# Fitting an antibody to the charged helices of a PhoU domain protein

A helical surface that mixes acidic side chains, arginines and exposed hydrophobic groups poses an awkward chemical problem. A binder has to cover the nonpolar parts and compensate each charge it takes out of water, while a side chain suited to one residue may repel the next. Here that surface belongs to a PhoU domain-containing protein from Actinoalloteichus hoggarensis, and the binder is an antibody Fv.

Target sequence: MSVTDVVQQLRHAYSRLTTARQAAMVAENAIDEGRDVFDRDTMGSLRPQVDQICRLGRDAADDVRLAHIAIVAAQQFIDDYCVAVAGRGLAEFTPALGPSTARSGTPTALEAAPTDTGSPPNTNADRN

Starting design: VH: EVKLVESEGGLVQPGSSMKFSCTASGFTFSNYKMAWVRQVPGKGLEWVANIYISSSSKDYLDSLKSRFIISRDNAKNILYLQMSSLKSEDTATYYCARKDFPLGYAYWGQGTTLTVSS VL: DIVMTQSQKFMSTSVGDRVSVTCKASQNVRQFLAWYQQKPGQSPKALIYSANNRLSGVPDRFTGSGSGTDFTLTINNVQSEDLAYFCQQERYYSGTFGGGTKLEIK

Predicted starting complex, target first:
Amino acid sequence: MSVTDVVQQLRHAYSRLTTARQAAMVAENAIDEGRDVFDRDTMGSLRPQVDQICRLGRDAADDVRLAHIAIVAAQQFIDDYCVAVAGRGLAEFTPALGPSTARSGTPTALEAAPTDTGSPPNTNADRN
Amino acid sequence: EVKLVESEGGLVQPGSSMKFSCTASGFTFSNYKMAWVRQVPGKGLEWVANIYISSSSKDYLDSLKSRFIISRDNAKNILYLQMSSLKSEDTATYYCARKDFPLGYAYWGQGTTLTVSS
Amino acid sequence: DIVMTQSQKFMSTSVGDRVSVTCKASQNVRQFLAWYQQKPGQSPKALIYSANNRLSGVPDRFTGSGSGTDFTLTINNVQSEDLAYFCQQERYYSGTFGGGTKLEIK
Repeated sequence: MSVTDVVQQLRHAYSRLTTARQAAMVAENAIDEGRDVFDRDTMGSLRPQVDQICRLGRDAADDVRLAHIAIVAAQQFIDDYCVAVAGRGLAEFTPALGPSTARSGTPTALEAAPTDTGSPPNTNADRN
Repeated sequence: EVKLVESEGGLVQPGSSMKFSCTASGFTFSNYKMAWVRQVPGKGLEWVANIYISSSSKDYLDSLKSRFIISRDNAKNILYLQMSSLKSEDTATYYCARKDFPLGYAYWGQGTTLTVSS
Repeated sequence: DIVMTQSQKFMSTSVGDRVSVTCKASQNVRQFLAWYQQKPGQSPKALIYSANNRLSGVPDRFTGSGSGTDFTLTINNVQSEDLAYFCQQERYYSGTFGGGTKLEIK
């Protein structure tokens, strides 16, 4: 197997991980927004159930963030390997993944996936 | 190229109102949580407000909640900060920033200065 | 709100030195802490995310460590520019910043 063949297989894996990062970003945004709505609607409450819901929401946000961080770390390892075997990283070959420095192989910020999962425009935020 | 450009700052008197805008380009603005962060001259950074991709979900620094309103126009790619009942302690450079989870605030505007002085 | 404390506002050092900038959180933020660098007259620049991960283009002389409430940014081979460093918690929506630490290079 040539270096070119290995790098091509790793580019595909890197691209799949980018898709997973976009899904994690969508999930994080949804969880954060849901927590904010709940917080506003229950402001000042001393009910134990409100405290429990806030903790569960934080745990969910933490879990998504940990998953997202692990995906970014995996992309970094793939990129480091490509630098080691081919002399250059994958980010220079896939600029469509979002803004980056011109000389970096480290994963960069990327666009969030669209959050339009078939939800209509919300005209009554009080019901959420 | 991701670009964030704040509107011109100014000098206002205490009790006045002012509105900043931040024009975004080079990315799909409607997909990102946005923030305002301010910096008092010679001091540190202070988070002011967030707005989620939905225009209706917002978070504020508790002390500013009654006087500041963050908003966005996703069709025009503009983030806003409406400030009312301004005090001398609101004097700062205000930054527009894009939240790039999990990378923090990876993109910032150049900043715009508000001076509140008699 | 969560308070982020950088107890040293100024640190004296020399080019080539190793320095450690500390940050304490008033609540457990796990590893969800970022570090920023700011040059005079410029916007902040993100350096470290999730306590110990460098962003793209950040030299390996910057090392983040810690978890929970106590965090450290270690800077090896300090350069000649005046720079400020800020921590930020990212576990809670407020995204609170520390007060900052400025290096005074001699």

The structures are predictions, and each verdict on binding is computed from their interfaces rather than measured. Numbering is sequential along each chain. Antibody residues are marked heavy or light, and all others belong to the target. Each trial is compared with the baseline, the best design so far.

Initially, heavy CDR2 faces the acidic target residues D32, E33 and D36. Heavy CDR3 reaches H68, I69 and V72, while the light chain gathers around D62, R65 and L66.

## Trial 1: light R91I

Light R91I is predicted to bind far worse than the starting design. The arginine lies against target R58 and forms a salt bridge with D62, which a short, uncharged isoleucine cannot reproduce. Losing that pairing is a plausible cause, but the variant cannot be placed reliably on the target, so its contacts are unknown.

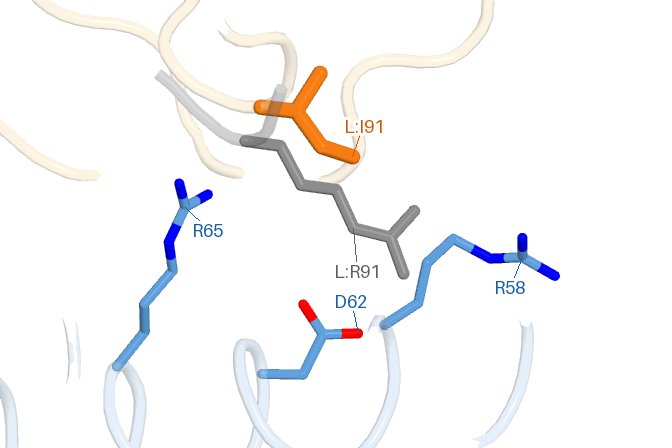
Light R91I is shown near target R58, D62 and R65, with the old side chain gray, the new one orange and target residues blue. In every panel, a dashed line is a polar contact in that particular model; the text counts only contacts that most of the models share.

## Trial 2: heavy G104R, heavy A106Q, light Y93L

Together, heavy G104R, heavy A106Q and light Y93L strengthen the modelled interaction, and all three enter the baseline. Light Y93 only grazes target D39, whereas the leucine settles against D32, R35 and D36. Neither heavy position makes a consistent target contact before or after.

The pose also moves: heavy L103 takes over from heavy F101 against R65, heavy F101 gains M25, and light-chain packing on I69 and V72 is lost. The leucine's fit is an attractive explanation, but indirect effects of the heavy mutations cannot be separated from it.

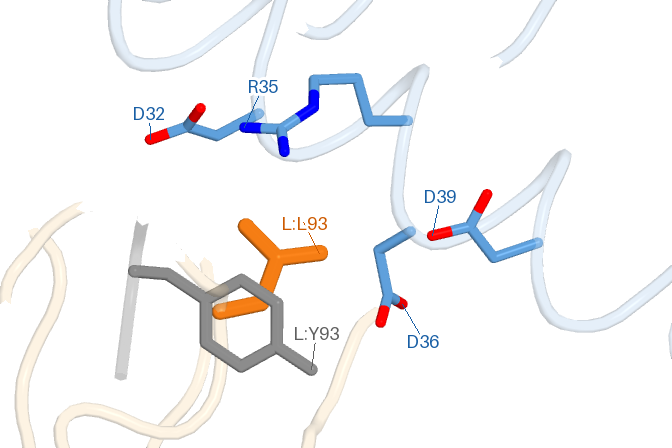
Light Y93L is shown with target D32, R35, D36 and D39.

## Trial 3: heavy Y52F, light L93K

Pairing heavy Y52F with light L93K gives a poorer predicted binder. Without its hydroxyl, the heavy-chain ring still covers target D32 and E33 but loses D36. The lysine only brushes D36, giving up the leucine's broader packing. Either loss could matter, and a positive charge near these carboxylates does not guarantee a salt bridge.

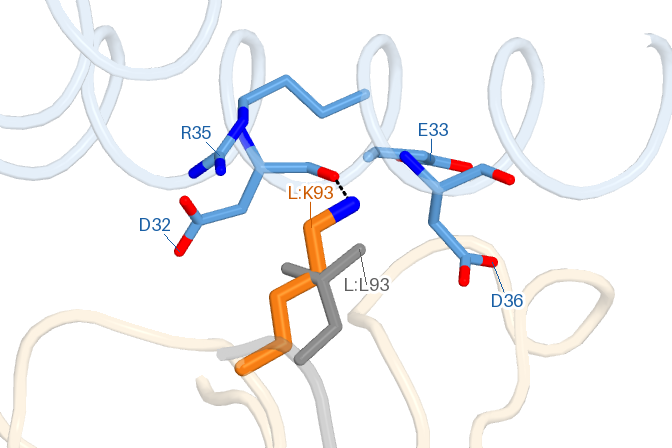
Light L93K appears beside target D32, E33, R35 and D36.

## Trial 4: heavy S54R, heavy F101T, light Q31L

The variant with heavy S54R, heavy F101T and light Q31L scores far below the baseline. Heavy S54 hydrogen-bonds to target E33, which the arginine hardly contacts. Heavy T101 keeps M25, E28 and H68 and adds a hydrogen bond to E28, but loses the packing on N29 and a backbone hydrogen bond to R21. Light L31 lets go of L66. With three sites disturbed, no single mutation can be blamed.

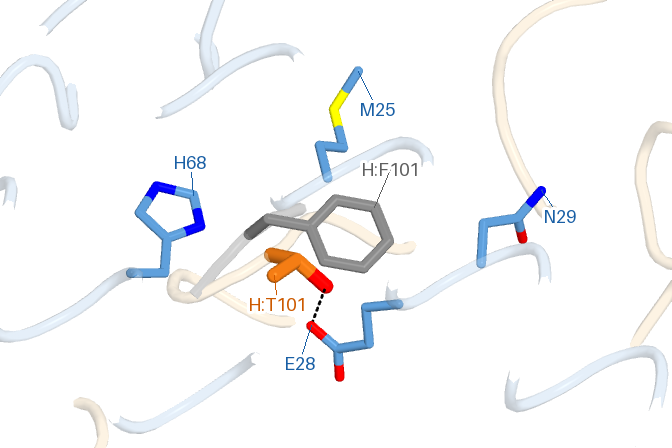
Heavy F101T is drawn among target M25, E28, N29 and H68.

## Trial 5: heavy Y32M, heavy L103I, light S56I

Combining heavy Y32M, heavy L103I and light S56I is computed to be unfavorable. The heavy mutations give up packing on target M25 and R65, respectively. Light I56 finds target R103 and T106, where serine only skimmed E111. In the shifted pose, heavy K33 gains a salt bridge to D32, but heavy R104 approaches the like-charged R65 and heavy P102 leaves H68, I69 and V72. The new contacts apparently fail to repay those costs.

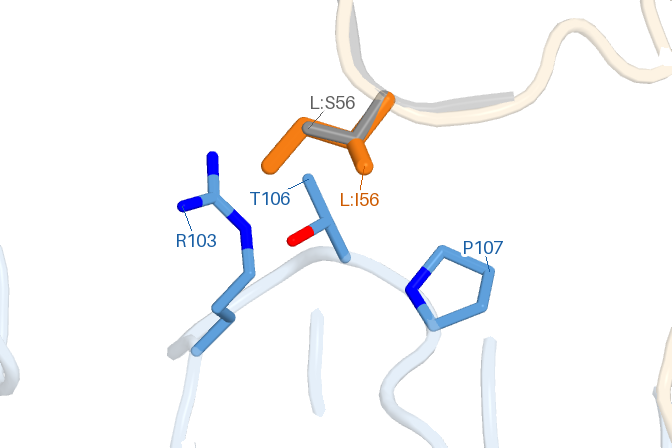
Light S56I is shown near target R103, T106 and P107, with the old binder laid onto the new pose.

## Trial 6: heavy F101Y

Heavy F101Y leaves predicted binding about the same and is not kept. Tyrosine preserves the packing on target M25, E28, N29 and H68 and the backbone bond to R21, and adds a hydrogen bond to N29. That bond may only repay the cost of taking a hydroxyl out of water.

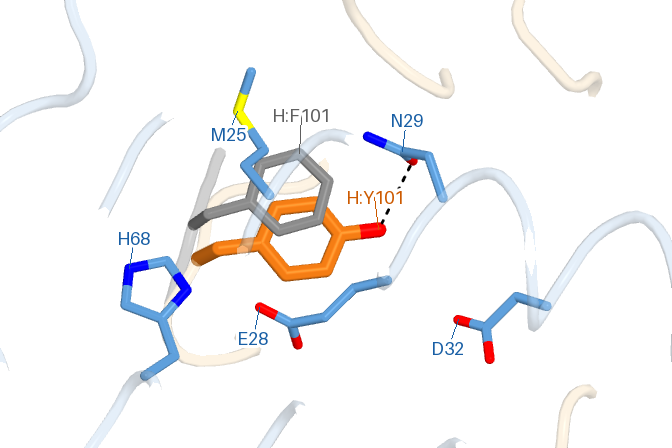
Heavy F101Y is shown with target M25, E28, N29, D32 and H68.

## Trial 7: heavy S30A, heavy S57R, light S56T

With heavy S30A, heavy S57R and light S56T, the modelled interaction gets much weaker. Heavy position 57 trades its hydrogen bond to target E33 for a salt bridge with D36. Meanwhile heavy Y52 comes off D32 and D36, and heavy S54 loses its own bond to E33. The other mutated positions make little or no contact in either form. Disruption around heavy CDR2 is a likely cause, though no mutation is isolated here.

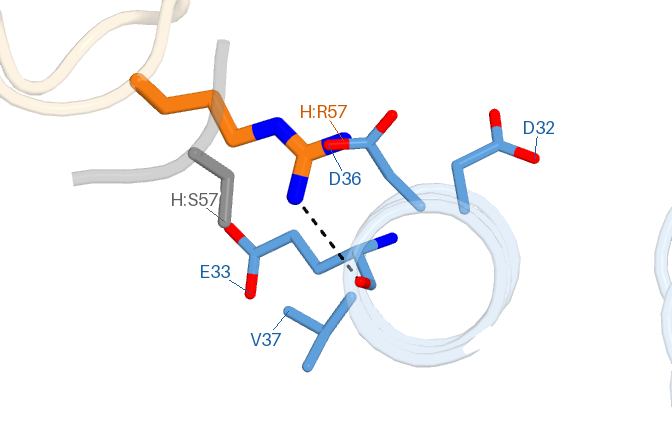
Heavy S57R appears with target D32, E33, D36 and V37.

## Trial 8: heavy D59S, heavy F101Y

Heavy D59S with heavy F101Y is predicted to bind better, and both are carried forward. Heavy D59 has a salt bridge to target R40 but sits close to the negative D36. Serine gives up the bridge and hydrogen-bonds to D36, while heavy Y52 gains hydrogen bonds to D36 and the D32 backbone. Heavy Y101 packs only on M25 and E28 here.

Since heavy F101Y alone was neutral, heavy D59S appears to make the difference, probably by relieving repulsion between carboxylates.

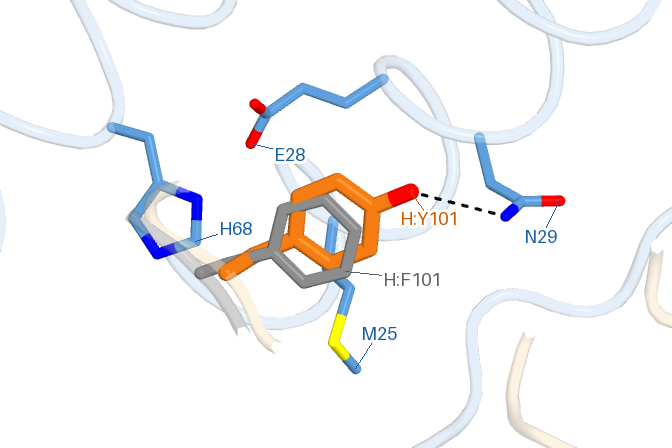
Heavy F101Y is drawn beside target M25, E28, N29 and H68.

## Trial 9: heavy S57I

Heavy S57I scores about level with the baseline, so serine stays. Isoleucine loses the hydrogen bond to target E33 but still rests against that residue and also reaches V37. Added nonpolar contact may offset the lost polar one.

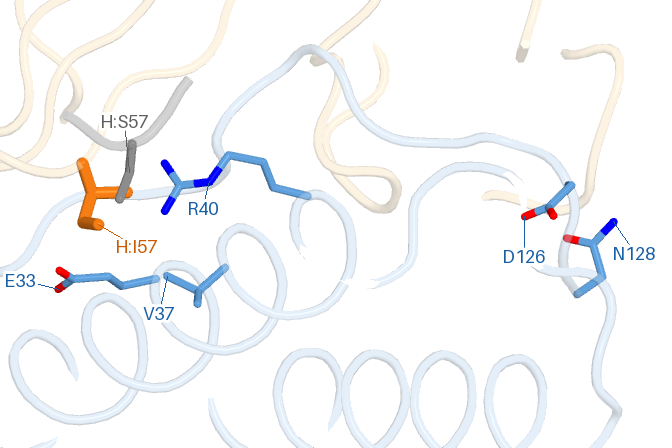
Heavy S57I is shown with target residues including E33, V37 and R40.

## Trial 10: light R30Q, light Y49S

Light R30Q plus light Y49S makes a far poorer predicted binder. Glutamine loses the arginine's salt bridge to target D62, and serine loses the framework tyrosine's marginal contacts with V72 and E111. Light R91 also drops a backbone hydrogen bond to R35. As in trial 1, charge pairing at D62 looks important, although removing the tyrosine could also unsettle neighboring loops.

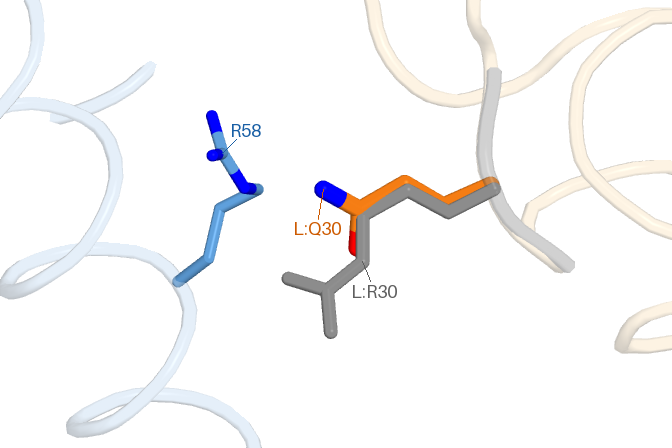
Light R30Q is shown with target R58, the old binder being laid onto the new pose.

## Trial 11: heavy S57R

On its own, heavy S57R is computed to be roughly neutral, and the baseline stands. Arginine gives up the hydrogen bond to target E33 and lies along E33 and V37, close to the like-charged R40. Heavy I53 and heavy Y101 gain packing on N29, so gains and costs may cancel. The large drop in trial 7 therefore seems to depend on the accompanying mutations or the earlier baseline.

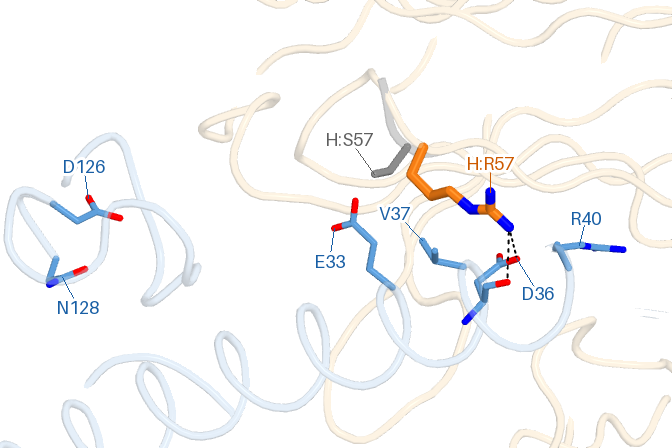
Heavy S57R appears among target residues including E33, D36, V37 and R40.

## Trial 12: heavy Y101H, light F32R, light L55N

Heavy Y101H, light F32R and light L55N together are predicted to bind far worse. In the baseline, heavy Y101 covers target M25 and E28, light F32 covers D62, R65 and L66, and light L55 grazes E111. An arginine replacing the ring beside R65 could bring repulsion and poorer packing, but no trustworthy pose emerges to support that explanation.

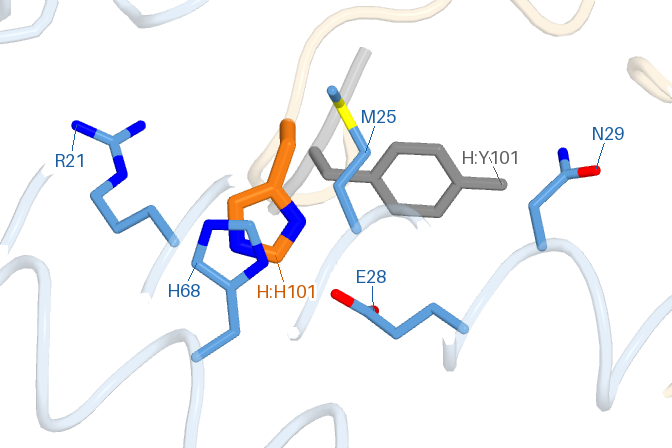
Heavy Y101H is shown near target R21, M25, E28, N29 and H68, with the variant laid onto the earlier design's pose.

## Trial 13: heavy Y52D

Heavy Y52D weakens the modelled interaction. Tyrosine spans target D32, E33 and D36 with packing and hydrogen bonds, whereas aspartate merely sets a negative charge near E33. Heavy S57 loses its hold on E33, and heavy K58 its backbone bond to R40. Lost coverage and repulsion probably both contribute.

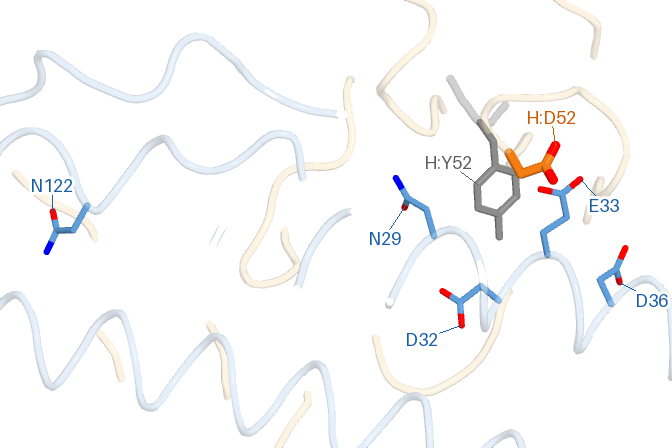
Heavy Y52D is drawn with target residues including N29, D32, E33 and D36.

## Trial 14: heavy K33R

Heavy K33R scores above the baseline and is kept. Lysine scarcely reaches target N29, while arginine packs against it and forms a salt bridge with D32. Heavy Y101 also regains its backbone hydrogen bond to R21. The charge is unchanged, so the benefit likely comes from the reach and hydrogen-bonding geometry of the guanidinium group.

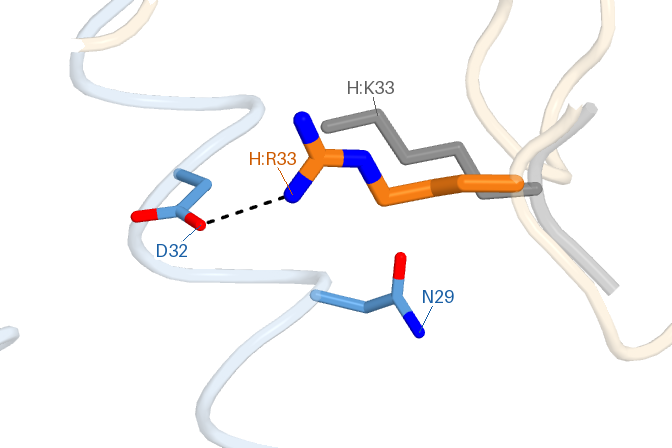
Heavy K33R is shown beside target N29 and D32.

## What the predictions favor

The best design comes from trial 14 and is predicted to bind far better than the start, with a confidently modelled interface. It carries heavy K33R, D59S, F101Y, G104R and A106Q, together with light Y93L.

Final design: VH: EVKLVESEGGLVQPGSSMKFSCTASGFTFSNYRMAWVRQVPGKGLEWVANIYISSSSKSYLDSLKSRFIISRDNAKNILYLQMSSLKSEDTATYYCARKDYPLRYQYWGQGTTLTVSS VL: DIVMTQSQKFMSTSVGDRVSVTCKASQNVRQFLAWYQQKPGQSPKALIYSANNRLSGVPDRFTGSGSGTDFTLTINNVQSEDLAYFCQQERYLSGTFGGGTKLEIK

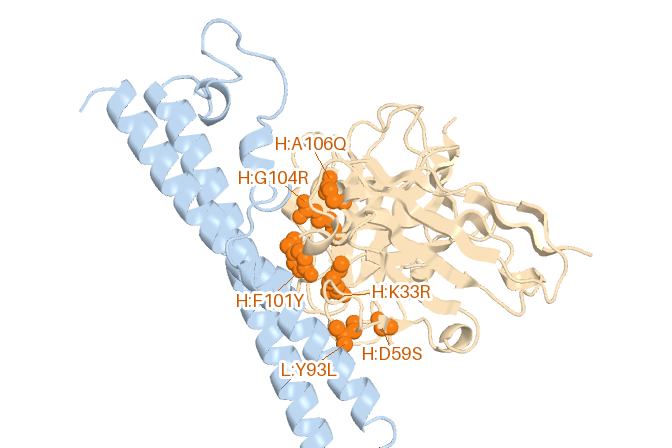
The final complex is shown with the target pale blue, the binder pale orange and side chains that differ from the start as orange spheres.

Against target D32, E33 and D36, the predictions favor neutral hydrogen-bond donors and a well-placed cation: tyrosine at heavy 52, serine at heavy 54 and 59, and arginine at heavy 33. Leucine at light 93 packs alongside, while heavy 57 tolerates serine, isoleucine or arginine. Around target D62, they favor keeping arginines at light 30 and 91.

Further packing comes from phenylalanine or tyrosine at heavy 101, proline at heavy 102, leucine at heavy 103 and phenylalanine at light 32. Several of these preferences rest on combined mutations or contacts alone and remain tentative.

The models argue against placing carboxylates beside the acidic patch, removing the partners of D62, or accepting a new contact that displaces established ones.